Researcher: How does a small helical binder hold a surface where exposed arginines and aspartates surround a patch of nonpolar and aromatic side chains? The target is bacterial 2-C-methyl-D-erythritol 2,4-cyclodiphosphate synthase.

Target sequence: MPGGTRIGIGYDSHRFADGRRLVLGGVAVPDARGLAGHSDGDAVCHAVIDAVLGAVAGADVGGLFPDTDPAWKDADSLVLLRHAWARVAAAGWRIGNLDLVVICHRPKIGPIAGAIRRSVAGALDADTERIGIKGKTPEGTSSLEDALVVHAVVLLERR

Starting binder: GKRRKKTKAELAAEKAELEKLDAELKKINAEAVAIAKKMNHAKSQKEFAELNKEFEKVMKEQVKVRRKVNRQYEKIARQ

A model of the two together, with the target as the first chain:
Amino acid sequence: MPGGTRIGIGYDSHRFADGRRLVLGGVAVPDARGLAGHSDGDAVCHAVIDAVLGAVAGADVGGLFPDTDPAWKDADSLVLLRHAWARVAAAGWRIGNLDLVVICHRPKIGPIAGAIRRSVAGALDADTERIGIKGKTPEGTSSLEDALVVHAVVLLERR
Amino acid sequence: GKRRKKTKAELAAEKAELEKLDAELKKINAEAVAIAKKMNHAKSQKEFAELNKEFEKVMKEQVKVRRKVNRQYEKIARQ
Repeated sequence: MPGGTRIGIGYDSHRFADGRRLVLGGVAVPDARGLAGHSDGDAVCHAVIDAVLGAVAGADVGGLFPDTDPAWKDADSLVLLRHAWARVAAAGWRIGNLDLVVICHRPKIGPIAGAIRRSVAGALDADTERIGIKGKTPEGTSSLEDALVVHAVVLLERR
Repeated sequence: GKRRKKTKAELAAEKAELEKLDAELKKINAEAVAIAKKMNHAKSQKEFAELNKEFEKVMKEQVKVRRKVNRQYEKIARQ
């Protein structure tokens, strides 16, 4: 009966852009450059969406965020995350845990980690302690030096 | 870029407007979350589709408010 567990991974990256509000996991970050791109640039939410949809082998959820709908492109990424989660939860899954790595020179993640963890946990109906996030700096070894990169790993548990 | 210094009163008014817009966005986001939670309990594909129609209507309004937020945020960031 139990489908056991599923693991999903997610990735998102955006170059920094002057004059934009930085939003990570639904948290607006003051005194920071925002991210370039076609969305609110919430790379945390995007990577998490990618991970949870990937964990359920994605085919039926591929239409949740159609590329042809401008509303999804500019949407608040927490709304997108919650919508994707509603679908995955309806399929009988729960968060086991979620771990995030944010790679960027700035901002430092530590001071905002708690707020991000709480925000993402709320979107996923998970206890905050199931959500990990840590920051890393590029060390001159990546072509993504002027970017913010997020890796997400999610463990889903069957209910 | 080019600077035209805002008065304290002008900056305060701009920040107050951003706060109002952020609050409006928060209401819309909360409505979207409420619909998404109802979708978790939909007992049929028809019920899920009806809730999704409501969700899309809210998302269209969310895009409009998000554009206002983005404009106000950029206005403040210019000083």

Modeller: It has to cover the patch while accommodating the charges. At the start, the binder's first helix runs past target Arg21, Asp76, Val79 and Arg82. Its second sets Phe55 against target Trp72, Val79 and His83, and pairs Arg66 with target Asp40. All structures and binding effects here are computed estimates, still to be confirmed by experiment.

Researcher: Each step mutates the running best, initially this starting binder. What does L18I+A36L+M59Q+R66M do?

Modeller: It ranks worse, and the model cannot place it reliably. Binder Leu18 and Ala36 only graze the target, but Met59 rests on target Ala75 and Val79, and Arg66 forms that salt bridge. Making the first of these two polar and the second neutral could both hurt, though the effects cannot be separated.

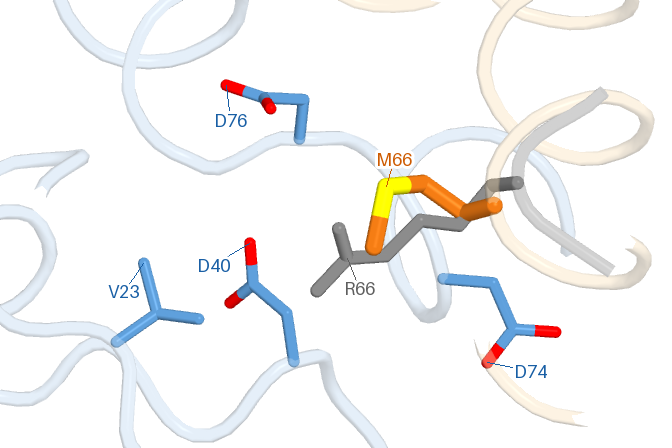
R66M near target Asp40, Asp74 and Asp76, overlaid on the earlier design, with the old side chain gray, the new one orange and target residues blue. The close-ups each come from a single predicted structure, whose polar contacts are dashed; a bond that most other predictions lack is treated as absent in the text.

Researcher: And R66L alone?

Modeller: It is predicted to diminish binding, again with no dependable placement. Leucine cannot replace the arginine's salt bridge to target Asp40, which suggests that this acidic neighborhood suits a positive charge.

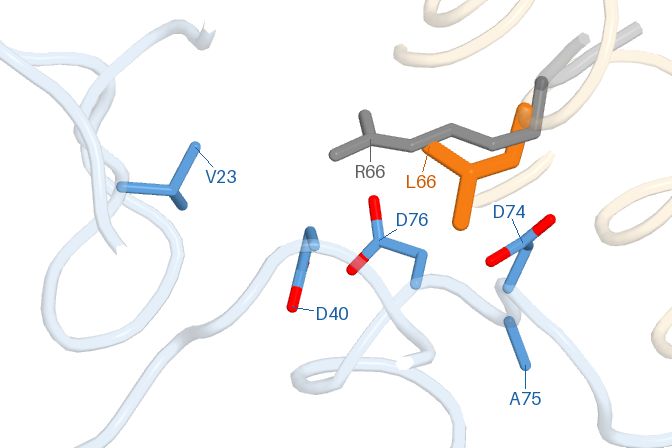
R66L with target Val23, Asp40, Asp74 and Asp76.

Researcher: What about A36L+E56A+V63I+Y73E?

Modeller: That is far more likely to bind, by the model, and becomes the running best. Binder Leu36 lies against target Arg82 and His83, which alanine hardly reached. Ala56 removes an acid that sat near target Asp69. Ile63 meets target Ala71, Asp74 and Ala75, where valine had no lasting contact. Glu73 forms salt bridges with target Arg20 and Arg21, which tyrosine merely leaned on, and hydrogen-bonds to the Arg21 backbone.

Elsewhere, binder Asn70 gains a hydrogen bond to the target's Ser39 backbone, Arg66 now pairs with target Asp76, and some first-helix contacts lapse. Fuller packing and better-matched charges plausibly help, but no single mutation can take the credit.

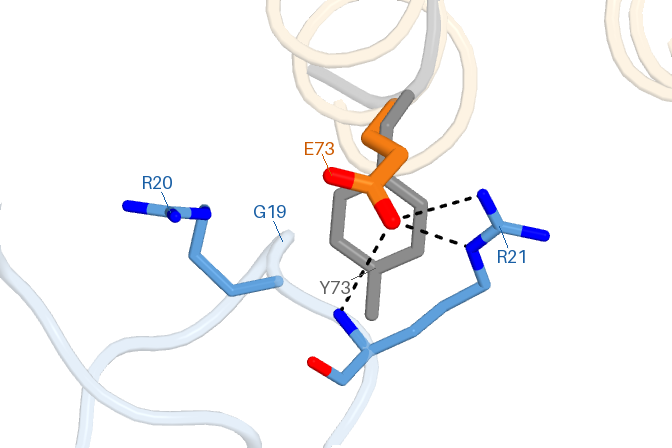
Y73E beside target Gly19, Arg20 and Arg21, with the old binder overlaid on the new complex.

Researcher: How does F55T fare?

Modeller: It is predicted to destabilize the complex severely, leaving no trustworthy arrangement. The binder's phenyl ring spans target Trp72, Val79 and His83. Threonine is short and partly polar, so it probably leaves that patch uncovered.

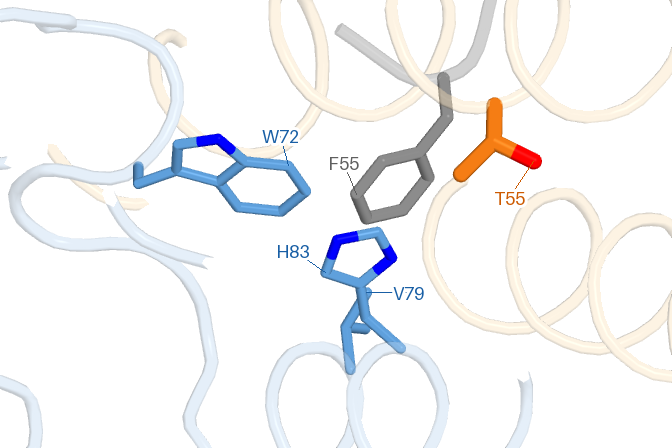
F55T with target Trp72, Val79 and His83.

Researcher: Next is N29R+L36I+I63V+R66I.

Modeller: It ranks far worse, and its position on the target is uncertain. Binder Asn29 and Arg66 both made polar bonds to target Asp76, while Leu36 and Ile63 supplied packing. All are altered together, so the blame cannot be assigned.

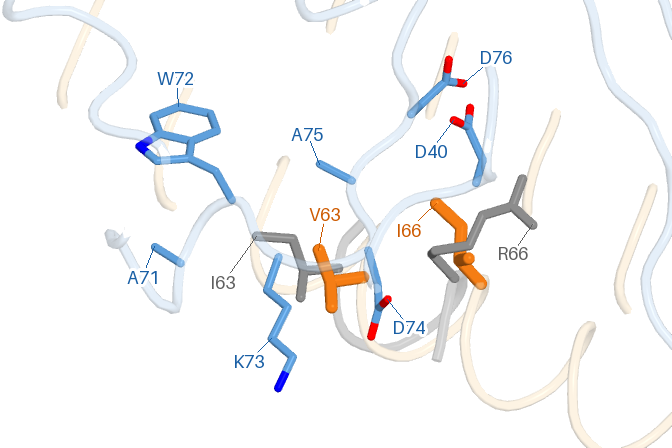
R66I and I63V near target Asp40 and the stretch from Ala71 to Asp76.

Researcher: What if L36I is the only mutation?

Modeller: Even that is computed to be highly unfavorable, with no reliable fit. Isoleucine matches leucine in size but branches nearer the backbone. The binder's contact with target Arg82 and His83 therefore seems to depend on shape as well as hydrophobicity.

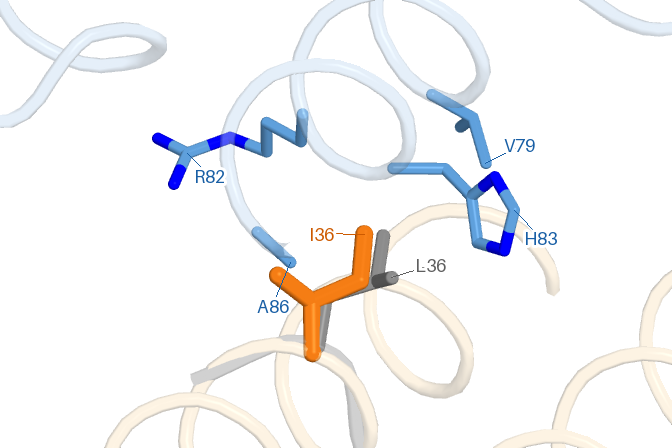
L36I overlaid on the earlier design, with target Val79, Arg82, His83 and Ala86.

Researcher: And A77L, near the binder's C-terminus?

Modeller: It is much less likely to bind, by the model. Alanine touches target Gly19, and leucine reaches Arg20 too. However, binder Glu73 loses its salt bridge to Arg20, and Phe48 and Met59 lose contact with target Ala86 and Ala75, respectively. The added bulk may nudge the whole helix out of position.

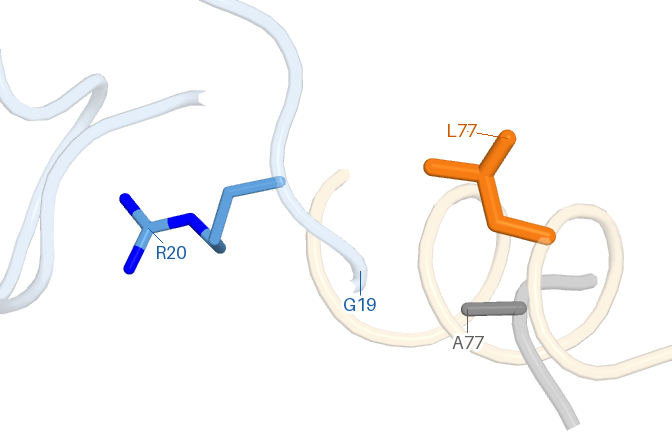
A77L beside target Gly19 and Arg20.

Researcher: What happens with L18K+A32V+F55L+Q62R?

Modeller: It ranks far worse, with no convincing docked structure. Binder Leu18 lay against target Arg21, where lysine could be repelled, and Ala32 only brushed target Val79. The binder also gives up its Phe55 ring and replaces Gln62, which hydrogen-bonded to the target's Asp76 backbone. Any of these might contribute.

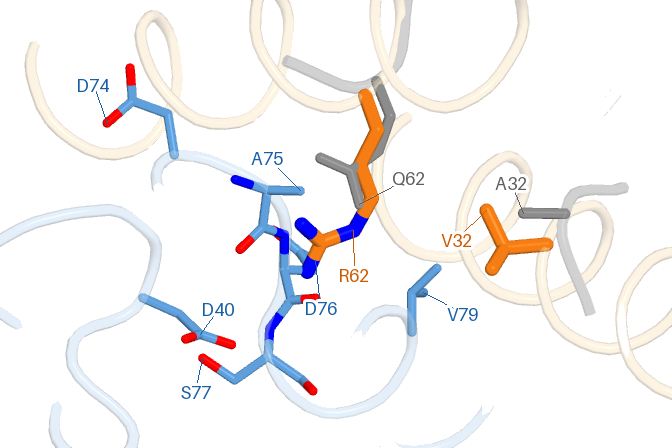
Q62R and A32V overlaid on the earlier design, near target Ala75, Asp76 and Val79.

Researcher: What about Q45W?

Modeller: It is predicted to diminish binding sharply, and the binder no longer has a dependable placement. Its Gln45 only skims target Leu64, so the contacts don't explain a loss this large.

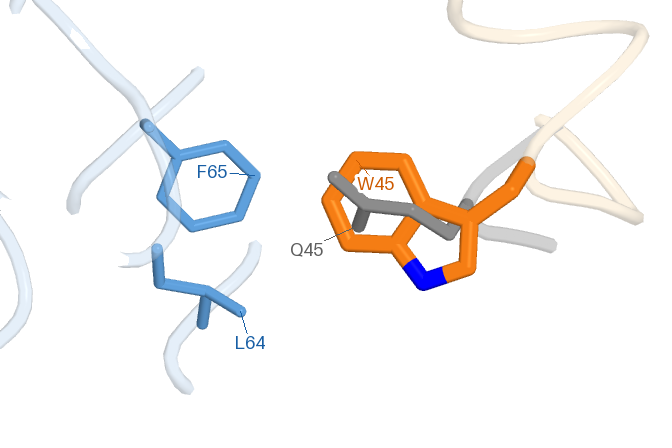
Q45W overlaid on the earlier design, near target Leu64 and Phe65.

Researcher: And N52E?

Modeller: It is predicted to boost binding greatly and becomes the running best. Binder Asn52 hydrogen-bonded to target His83. The longer, negatively charged glutamate keeps that bond and adds a salt bridge to target Arg87. As this mutation comes alone, the gain belongs to it, most plausibly through the new charge pair.

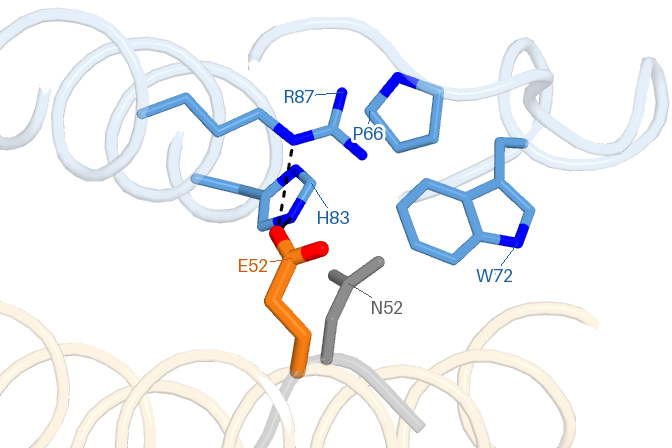
N52E with target Pro66, Trp72, His83 and Arg87.

Researcher: From there, how does F48M+F55N+R66Q+R67Q do?

Modeller: It is computed to be strongly unfavorable, and the model finds no clear way to seat it. The binder loses the Phe48 ring over target Ala86, Arg87 and Ala90, along with the Phe55 ring. Neutral glutamines also cannot reproduce the salt bridges from binder Arg66 to target Asp76 and from Arg67 to target Asp74.

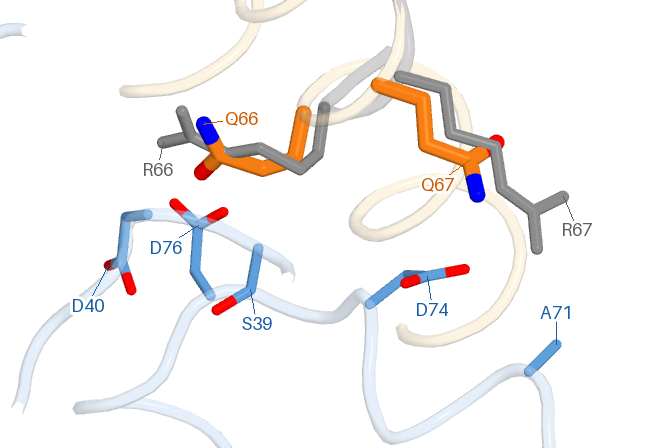
R66Q and R67Q overlaid on the earlier design, near target Asp40, Asp74 and Asp76.

Researcher: Next is L18V+L25I+F48N+E52R.

Modeller: That ranks far worse. Binder Val18 and Ile25 scarcely reach target Arg21 and Asp76, which the respective leucines rested on, and Asn48 keeps no steady hold on the target. Arg52 puts a positive charge beside target Arg87, where glutamate was attracted. Repulsion fits the earlier N52E result, but lost packing may matter as well.

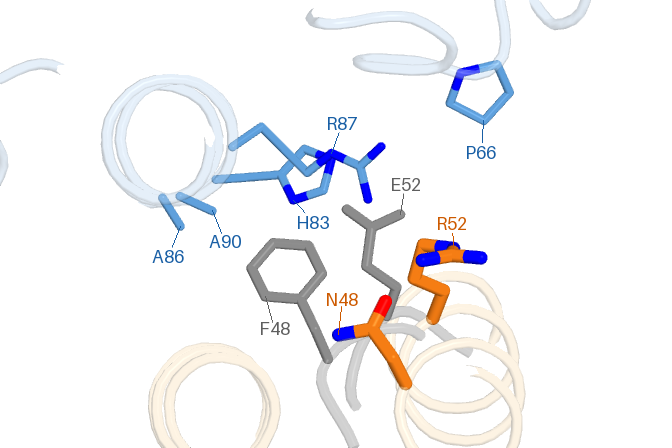
E52R and F48N with target His83, Ala86, Arg87 and Ala90.

Researcher: What does L36F do?

Modeller: It is predicted to destabilize the complex substantially. Phenylalanine keeps leucine's contact with target Arg82 but loses His83. Taken with L36I, this suggests a space that fits leucine better than either a rigid ring or a branch close to the backbone.

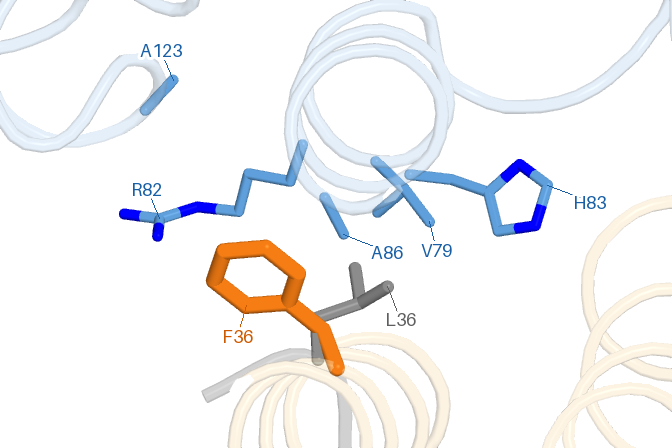
L36F with target Val79, Arg82, His83 and Ala86.

Researcher: And E73Q?

Modeller: It ranks about the same, so Glu73 stays. Glutamine gives up the salt bridges to target Arg20 and Arg21 and only brushes that loop, while binder Leu18 slips off Arg21. Those charge pairs apparently add little overall, perhaps because water competes for them. That also cautions against crediting them for the earlier gain with Y73E, or blaming the A77L result on a broken salt bridge.

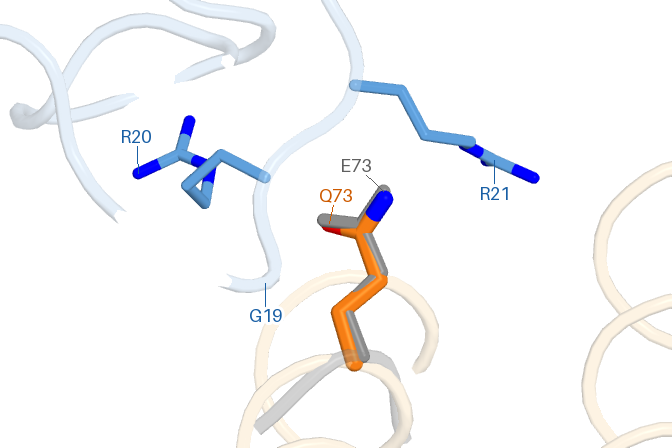
E73Q beside target Gly19, Arg20 and Arg21.

Researcher: How about V33N?

Modeller: Predicted binding is essentially unchanged, and the running best keeps valine. Binder Val33 leans on target Arg82, whereas asparagine makes only glancing contact with Arg82 and Val79. This bit of packing seems dispensable.

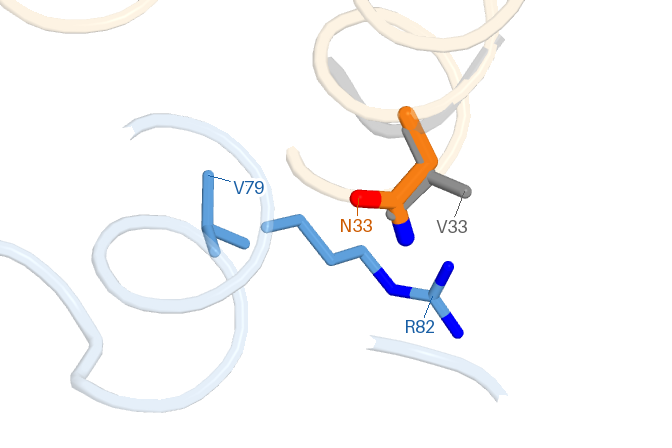
V33N with target Val79 and Arg82.

Researcher: What comes of N29H+L36Q+F48Y+F55I?

Modeller: It is less likely to bind, by the model. Binder His29 preserves the hydrogen bond to target Asp76. Gln36 adds hydrogen bonds to target Arg82 and the Ala123 backbone but leaves His83. Tyr48 loses target Ala86, and Ile55 keeps only His83, losing Trp72 and Val79. Although binder Met59 and Gln62 gain contacts, the additions apparently fail to repay the lost packing.

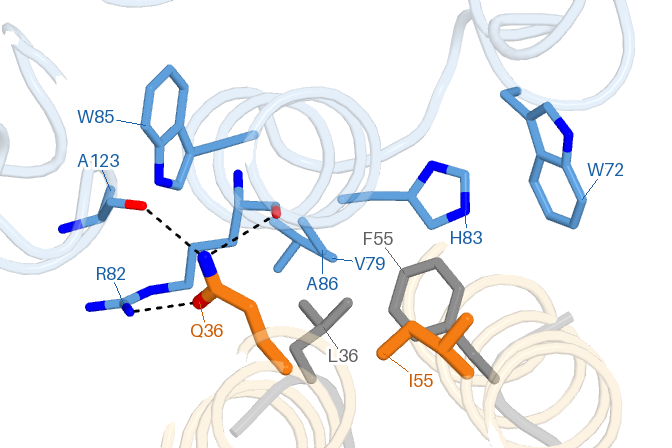
L36Q and F55I with target Trp72, Val79, Arg82, His83 and Ala123.

Researcher: And R67N?

Modeller: It is computed to be unfavorable. The binder's arginine forms a salt bridge with target Asp74, which the short, neutral asparagine hardly reaches. Farther away, binder Phe48 loses target Ala86 and Ala90, so this charge pair may help keep the second helix seated.

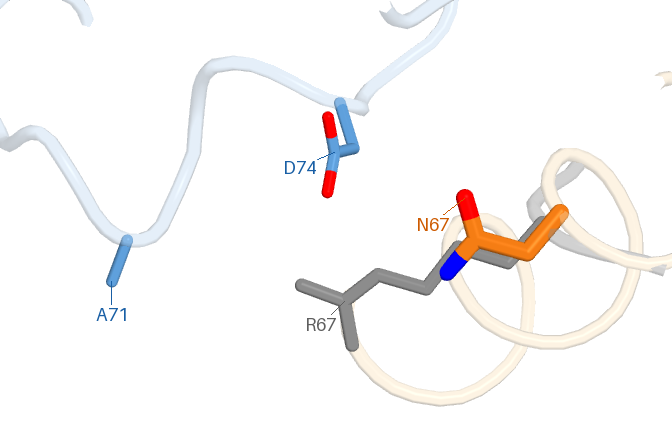
R67N near target Ala71 and Asp74.

Researcher: What about V33L+L36G+I63F+R67I?

Modeller: It is far less likely to bind, by the model, and has no reliable placement. Binder Val33 and Leu36 both rested on target Arg82, and glycine offers no side chain while tending to weaken helices. Phe63 may crowd the target's Ala71 to Ala75 stretch, where isoleucine fitted, and Ile67 cannot pair with target Asp74. Their individual costs are unknown.

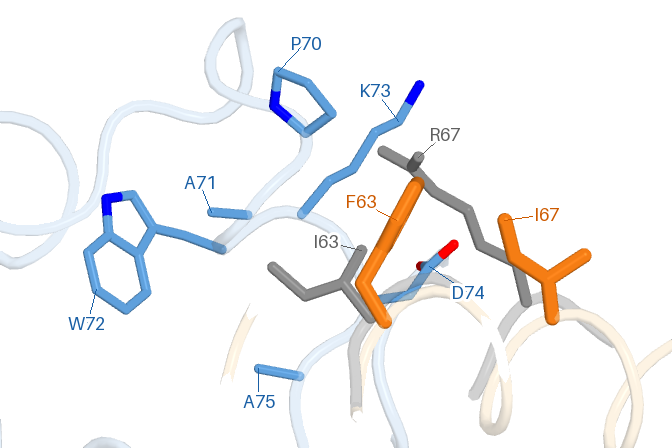
I63F and R67I along the target's Pro70 to Ala75 stretch.

Researcher: And F55Y?

Modeller: It ranks about level, so Phe55 stays. Tyrosine still covers target Val79 and His83, although both it and binder Met59 lose contact with target Trp72. Set against F55T, this suggests that an aromatic ring over Val79 and His83 matters more than touching Trp72.

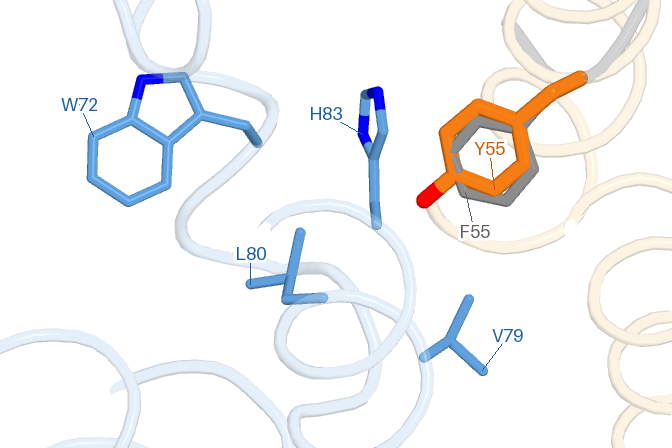
F55Y with target Trp72, Val79, Leu80 and His83.

Researcher: Which design is best overall?

Modeller: The one carrying A36L+E56A+V63I+Y73E together with N52E. It ranks far better than the start, and its predicted interface is confident.

Final binder: GKRRKKTKAELAAEKAELEKLDAELKKINAEAVAILKKMNHAKSQKEFAELEKEFAKVMKEQIKVRRKVNRQEEKIARQ

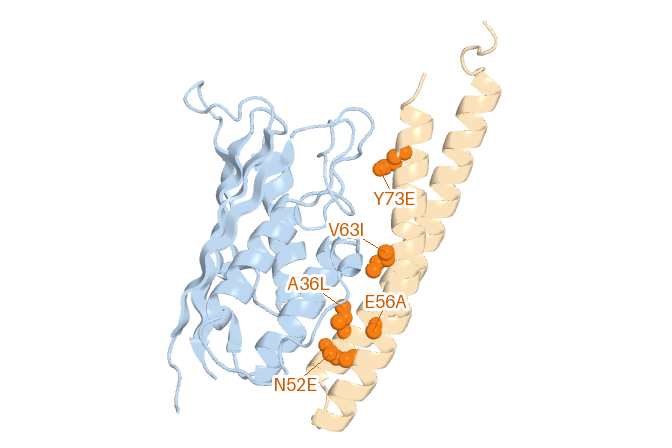
The whole final complex, with the target pale blue, the binder pale orange and side chains that differ from the start as orange spheres.

Researcher: So what does this target want from a binder?

Modeller: The predictions favor closely fitted packing flanked by matched charges. On the binder, that means phenylalanine or tyrosine at 55 over target Val79 and His83, and leucine at 36 against target Arg82 and His83. Glutamate suits position 52, facing target His83 and Arg87, while arginines suit 66 and 67, facing the target's aspartates. Binder Phe48, Met59 and Ile63 extend the packing, and Asn29 and Gln62 hydrogen-bond to target Asp76, though none of these is varied alone.

Binder positions 33 and 73 tolerate asparagine and glutamine, respectively. The predictions argue against a small polar residue at 55, isoleucine or phenylalanine at 36, removing the positive charge at 66 or 67, and extra bulk at 45 or 77. A positive charge at 52, next to target Arg87, is probably best avoided too.